Q: The target is a PqqD family protein from an Actinomycetes bacterium, possibly just one domain of it: MPGVPDVRPNPEVVFRRLEDEGVLVHLGTNRIYSLNRTGARLWELVAAGHGRSEVKEEMLSEFDVTEQQLEREIETLVSSLLDEGLFTVASSR

The starting design is a 71-residue minibinder: SRSFSLSVDKNIKISGNFNKAVIKAIIAVLDEPSISEKSKKSFIANVEKFLKEGGKDKEALLDYIENFIAQ

Predicted structure:
Amino acid sequence: MPGVPDVRPNPEVVFRRLEDEGVLVHLGTNRIYSLNRTGARLWELVAAGHGRSEVKEEMLSEFDVTEQQLEREIETLVSSLLDEGLFTVASSR
Amino acid sequence: SRSFSLSVDKNIKISGNFNKAVIKAIIAVLDEPSISEKSKKSFIANVEKFLKEGGKDKEALLDYIENFIAQ
């Protein structure tokens, strides 16, 4: 059982990458959010349909970070995005 | 190390609530190919600053957006 549920972008959220950062606009709540470079990359990988292990592998190859630290940071960001309704829980199948 | 040596960051900012017309106008700026990504970043930062400073006047915000697009 995964420690972080499989997630997908909420279809009511618009994402745009601006240089190395990201902007999220939630059309249902009319809120605007910013993601730093690493958060924007995580969003893009999830939006492309990658699962948790693929997201972790890709980000380990792109950023100078330990696997343990990356796993903790992913868990924290995903939880925050779920709490804000920016991610929703996806079917694992 | 490159600037990528930092941990995955949770810089999620909650800017505030506006009606759909303002939101659509913001997205129109983000989707405008003639506006550079640097200018779009400045635009978003200004919108977030306006909302964080308690700005609730959507007519003032729409006026800013219209003037930004006209440049």

Where do they meet?

A: The binder's helices cover a target sheet bearing Leu18, Val23, Val25 and Ile32, with Arg16 and Glu19 nearby. Its N-terminal segment reaches the target's Phe63 and Leu77. All structures and binding outcomes here are computed, not measured. Each step mutates the best binder so far, called the reference.

Q: The first step is R2K+E37D. Arg2 has no lasting contact, and Glu37 hydrogen-bonds to the backbone of target Glu19. Is this an improvement?

A: Yes, a large predicted improvement, and it becomes the reference. Asp37 keeps that bond and also rests against target Leu18, while Lys2 grazes target Asp64. Binder Ser5 and Ser7 gain hydrogen bonds to target Asn36. The shorter acid may fit more snugly, but the credit cannot be divided between the mutations.

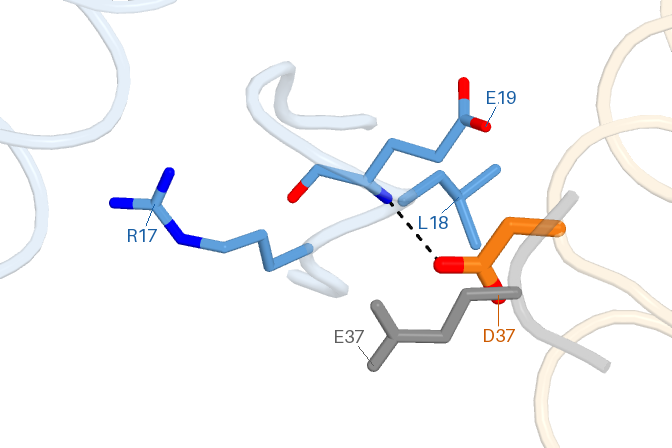
E37D beside target Arg17, Leu18 and Glu19, with the old side chain gray, the new one orange and target residues blue. Only one of the repeated predictions is pictured each time, with dashes for its possible hydrogen bonds; the text follows the consensus of the predictions, so the two can differ.

Q: Leu6 lies against target Thr38, Glu73, Ile74 and Leu77, and Asp9 pairs backbones with target Ser34. After L6F+D9Y, how well does the binder bind?

A: About as well as before, by prediction, so the reference stays. Phe6 reaches further, to target Leu42 and Met59, and Tyr9 keeps the pairing. However, hydrogen bonds to target Glu73 and Asn36 disappear, perhaps canceling the extra packing.

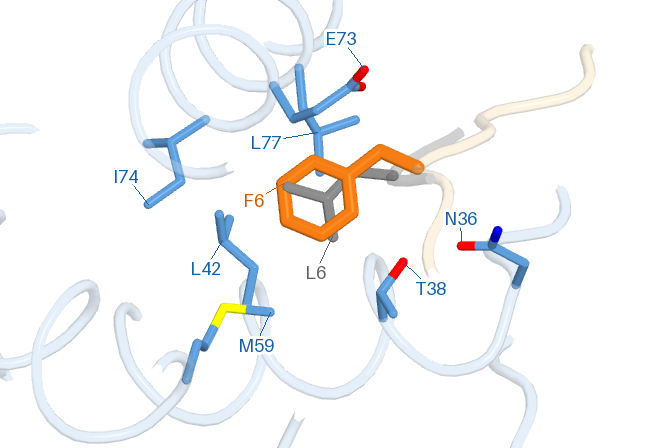
L6F among target Thr38, Leu42, Met59, Glu73, Ile74 and Leu77.

Q: Ile26 touches target Ile32, and Leu30 touches target Arg16. Would I26L+L30V tighten or loosen the grip?

A: Loosen it greatly, the predictions say. No reliable pose emerges, so there are no contacts to interpret. Both mutations preserve hydrophobicity, which suggests that side-chain shape matters on this helix.

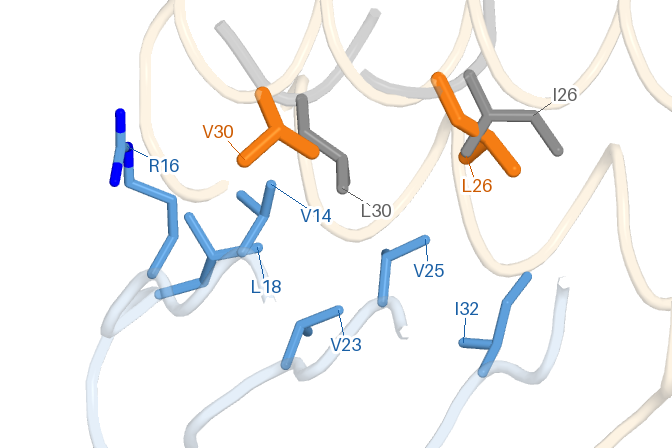
I26L+L30V near target Arg16, Leu18, Val23, Val25 and Ile32.

Q: Ile12 pairs backbones with target Ile32 and presses against it, while Leu30 meets target Arg16. Does I12T+L30I improve binding?

A: No, it is a predicted regression. Ile30 still meets Arg16, but Thr12 loses the pairing and only skims target Asn30, Arg31 and Ile32. Despite new contacts elsewhere, a smaller, polar residue probably anchors this strand less well.

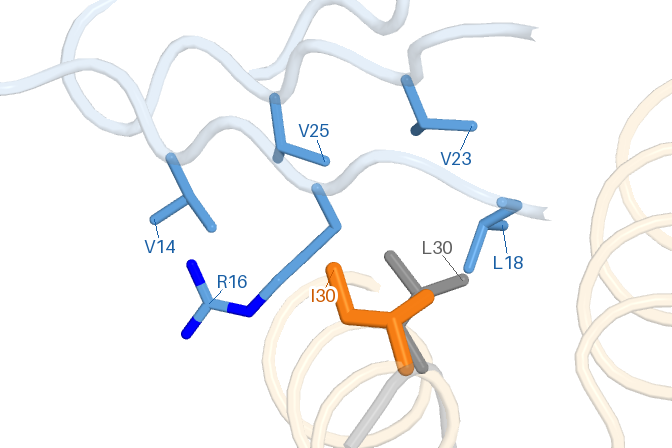
L30I near target Val14, Arg16, Leu18, Val23 and Val25.

Q: Neither Asn17 nor Ile44 holds a consistent contact in the reference. How does the binder fare after N17Q+I44L?

A: Much better in the model, and this is the new reference. Leu44 settles against target Val23, Gln17 stays clear, and binder Asn11 gains a hydrogen bond to the backbone of target Ser34. Leucine's branching may suit the hydrophobic sheet better, though neither mutation is tested alone.

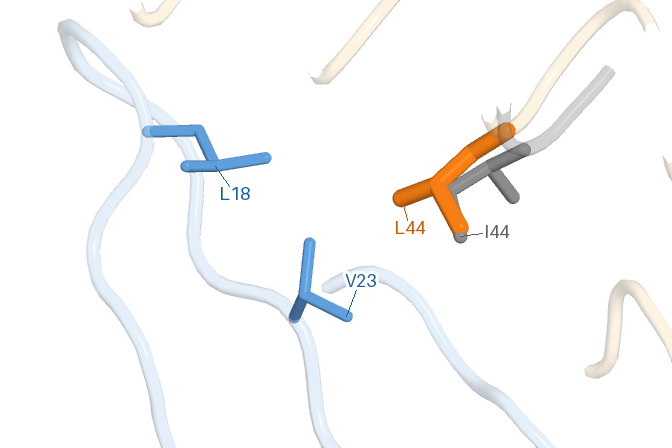
I44L beside target Leu18 and Val23.

Q: Ser3 and Phe50 also lack stable contacts with the target. Would S3E+F50Y tighten or loosen the grip?

A: It is expected to tighten it, so both mutations carry forward into the reference. Neither new residue engages the target, and the contacts do not explain the gain.

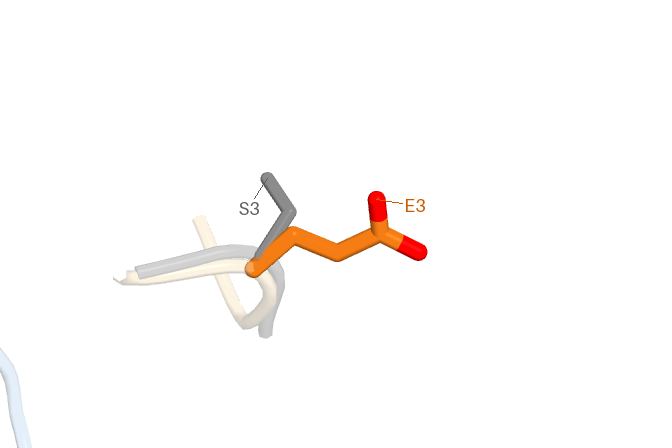
S3E, with no target residue close enough to draw.

Q: Leu6 sits among target Thr38, Glu73, Ile74 and Leu77, while Lys58 is off the interface. Is L6F+K58N an improvement?

A: No, a large predicted regression, with no trustworthy pose. Phe6 was tolerated alongside D9Y in an earlier reference, so its bulk alone is an incomplete explanation.

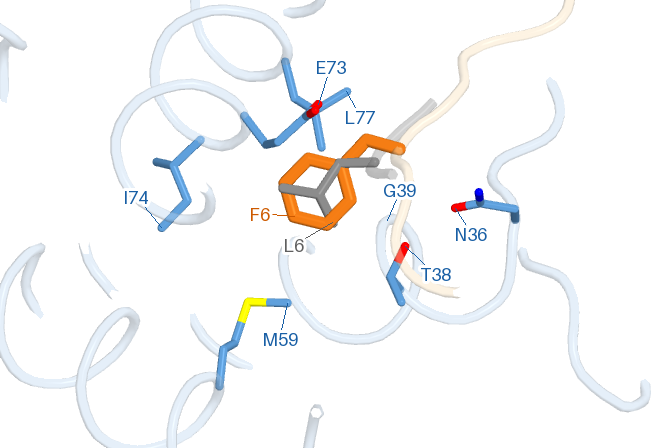
L6F near target Thr38, Gly39, Met59, Glu73, Ile74 and Leu77.

Q: Asn11 pairs backbones with target Ile32 and hydrogen-bonds to target Ser34, and Leu6 occupies the same pocket. How well does L6F+N11D bind?

A: Far less well, by prediction. Phe6 adds target Gly39, Leu42 and Met59 to its neighbors, but Asp11 loses its hydrogen bonds. Binder Val8 also leaves target Leu81, and binder Lys10 leaves target Arg31. Aspartate lacks asparagine's side-chain donor, which may help the strand lift away.

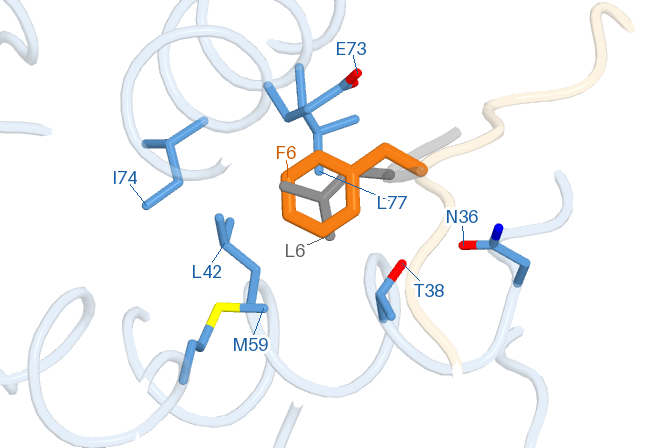
L6F among target Thr38, Leu42, Met59, Glu73, Ile74 and Leu77.

Q: Val8 nestles among target Tyr33, Leu35, Leu77 and Leu81, and Asn11 bonds to target Ile32 and Ser34. Would V8E+N11D tighten or loosen the grip?

A: Loosen it, in the model. The pose shifts: Glu8 makes no lasting contact, binder Ile12 takes over much of that hydrophobic patch, and Asp11 pairs with target Asn36, near the like-charged Glu73. The strand seems to slide, plausibly to avoid burying an acid.

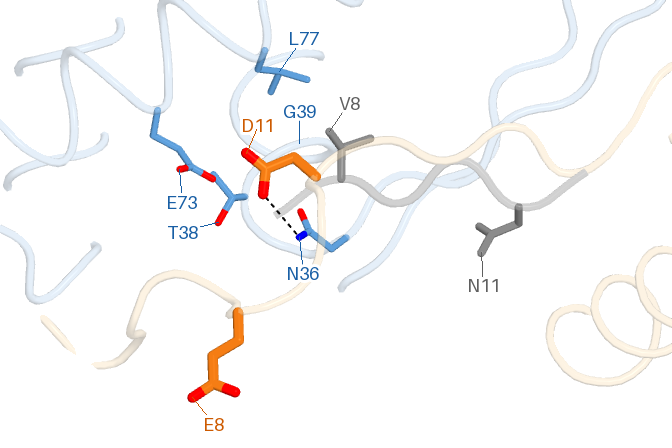
V8E+N11D near target Asn36, Thr38, Glu73 and Leu77, with the reference overlaid on the variant's pose.

Q: Ser39 makes no regular contact, while Asn11 holds target Ile32 and Ser34. Does N11D+S39K improve binding?

A: No, the predicted regression is large. Lys39 stays clear, and Asp11 trades its usual partners for target Asn36. Binder Leu6 and Ser7 lose backbone hydrogen bonds to target Glu73 and Asn36, again suggesting a displaced strand.

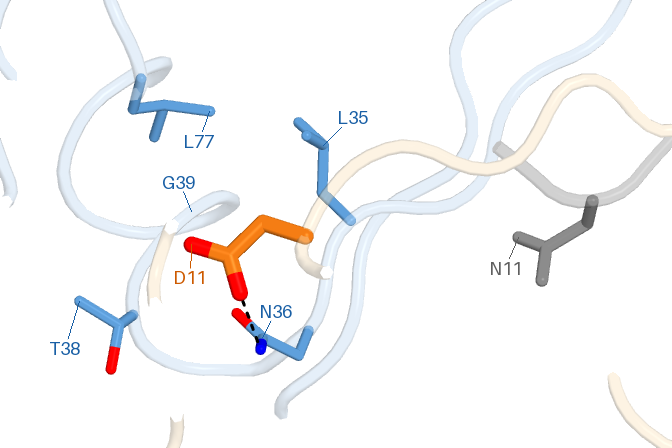
N11D near target Leu35, Asn36, Thr38 and Leu77, with the reference overlaid on the variant's pose.

Q: Ser5 hydrogen-bonds to target Asn36 and Thr38, and Asp63 is off the interface. After S5D+D63K, how well does the binder bind?

A: Less well, the prediction says. Asp5 keeps its backbone bonds but loses the side-chain bond to Asn36 and brings a negative charge near target Glu73. Lys63 engages nothing. Repulsion may contribute, and binder Ser7 and Asn11 also lose hydrogen bonds.

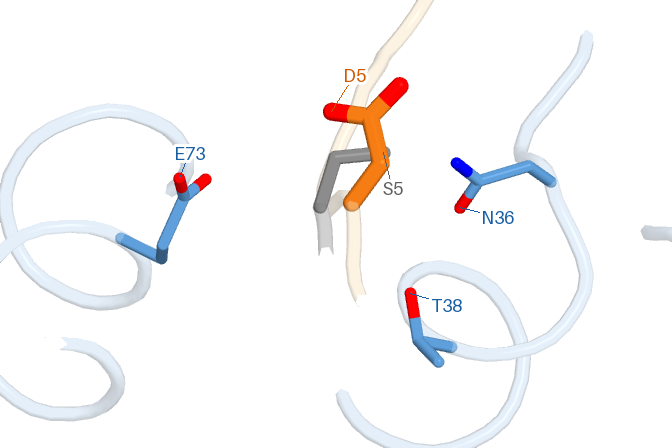
S5D beside target Asn36, Thr38 and Glu73.

Q: Ile69 has no persistent contact, and Leu6 lies by target Thr38, Glu73, Ile74 and Leu77. Would L6F+I69L tighten or loosen the grip?

A: The model has it loosening. Leu69 stays clear, but the pose shifts and Phe6 moves to target Phe63, Val65 and Leu70, while binder Phe4 loses its hold on Val65 and Leu70. The new ring appears to displace the existing one.

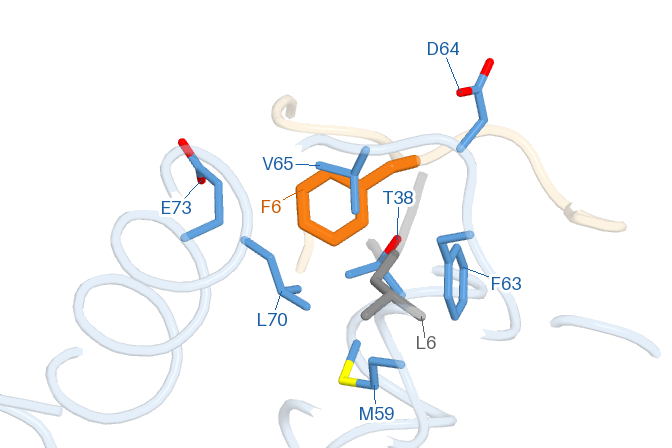
L6F near target Thr38, Phe63, Val65, Leu70 and Glu73, with the reference overlaid on the variant's pose.

Q: What about L6F+A60K, with Leu6 in that same pocket and Ala60 off the interface? Is it an improvement?

A: No, a predicted regression. Lys60 finds no partner, and Phe6 again takes Phe4's place in a shifted pose. Since the accompanying mutation differs, Phe6 is the likely cause. It can fit the leucine's pocket, as earlier steps show, but apparently not dependably.

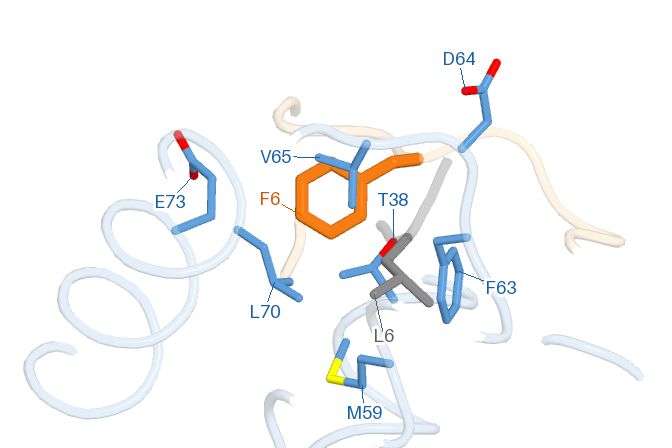
L6F near target Met59, Phe63, Val65 and Leu70, with the reference overlaid on the variant's pose.

Q: Leu30 now lightly brushes target Arg16, Leu18, Val23 and Val25, and Asp31 forms a salt bridge with Arg16. How well does L30A+D31K bind?

A: Much less well, by prediction, and no dependable pose is found. Alanine removes hydrophobic bulk, and lysine would face arginine with a like charge. Either could be responsible.

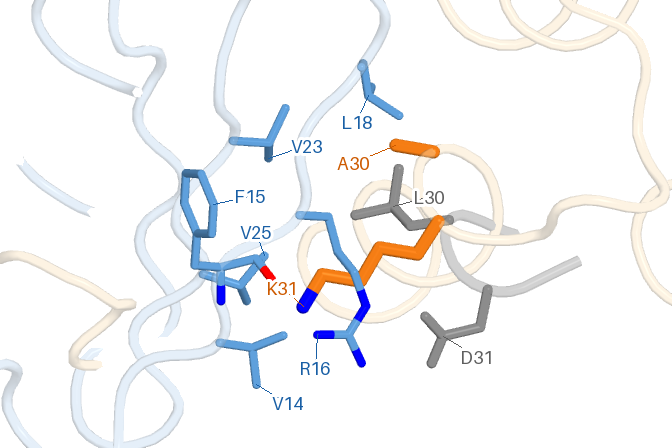
L30A+D31K laid onto the reference pose, near target Arg16, Leu18, Val23 and Val25.

Q: Asn11 bonds to target Ile32 and Ser34, while Ile69 has no regular partner. Would N11D+I69L tighten or loosen the grip?

A: Loosen it, according to the model. Asp11 only grazes Ser34, Leu69 stays clear, and binder Ser5 loses a hydrogen bond to target Asn36. Every variant with Asp11 gives up the Ile32 pairing, suggesting that the neutral amide helps hold the strand in place.

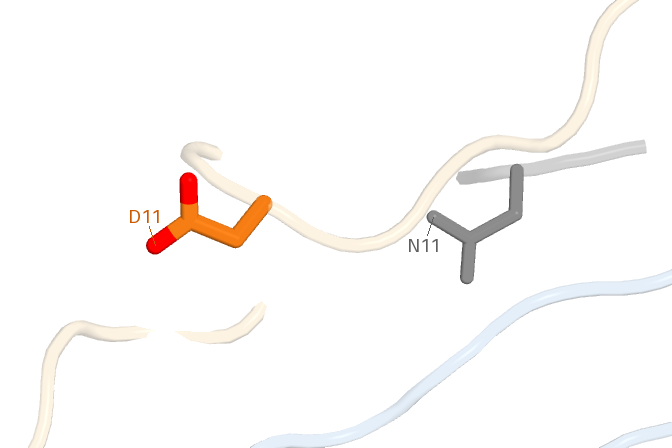
N11D with the reference overlaid on the variant's pose, and no target residue close enough to draw.

Q: Asn19 just reaches target Asn30, and Leu30 skims target Arg16, Leu18, Val23 and Val25. Does N19I+L30F improve binding?

A: No, it is a large predicted regression, without a credible pose. Variants with smaller, larger and differently branched residues at binder position 30 all fall behind. Leucine may fit particularly well, although each replacement comes with another mutation.

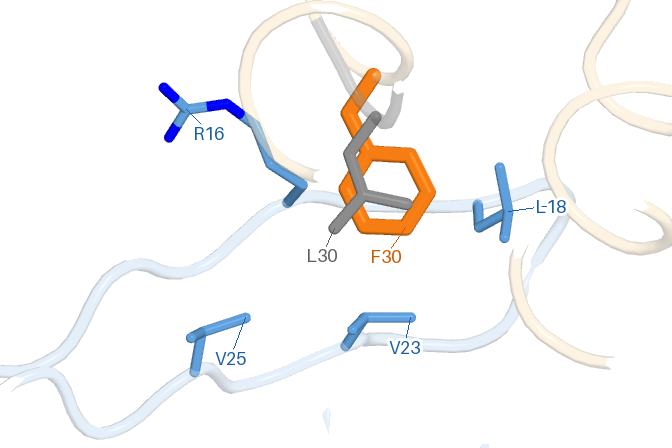
L30F near target Arg16, Leu18, Val23 and Val25.

Q: Which design is best overall?

A: The one carrying R2K+S3E+N17Q+E37D+I44L+F50Y, predicted to bind far better than the start, with a confidently modeled interface: SKEFSLSVDKNIKISGQFNKAVIKAIIAVLDEPSISDKSKKSFLANVEKYLKEGGKDKEALLDYIENFIAQ

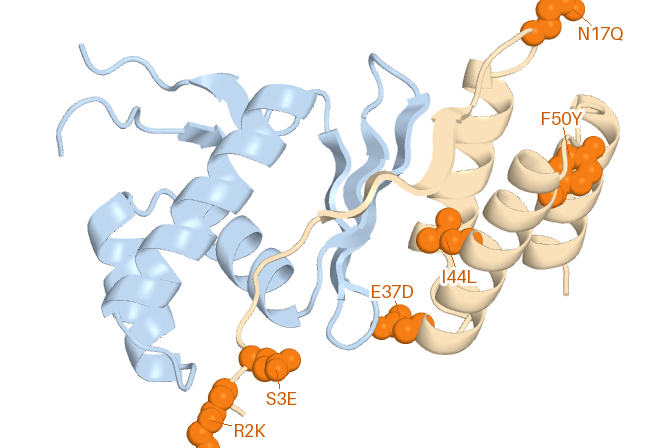
The final complex, with the target pale blue, the binder pale orange and the side chains that differ from the start as orange spheres.

Q: What does this target want from a binder?

A: The predictions favor an extended segment that pairs with the target's backbone at Asn30, Ile32, Ser34 and Asn36. Along it, they favor binder Phe4 by target Phe63, Val65 and Leu70, Leu6 by target Ile74 and Leu77, Val8 by target Tyr33 and Leu81, and Ile12 against target Ile32. Neutral hydrogen-bonding side chains suit binder positions 5, 7 and 11.

On the helices, they favor aliphatic Ile23, Ile26, Ile27, Leu30 and Leu44 over the target's sheet. Around these, binder Asp31 pairs with target Arg16, Asp37 bonds to the backbone of target Glu19, and Lys41 bridges to target Glu19 and Glu21.

They argue against acids at binder positions 5, 8 and 11, phenylalanine at 6, threonine at 12, replacing Leu30 and reversing the charge at 31. Because the mutations come in pairs, the warnings that recur, at positions 6, 11 and 30, are the firmest.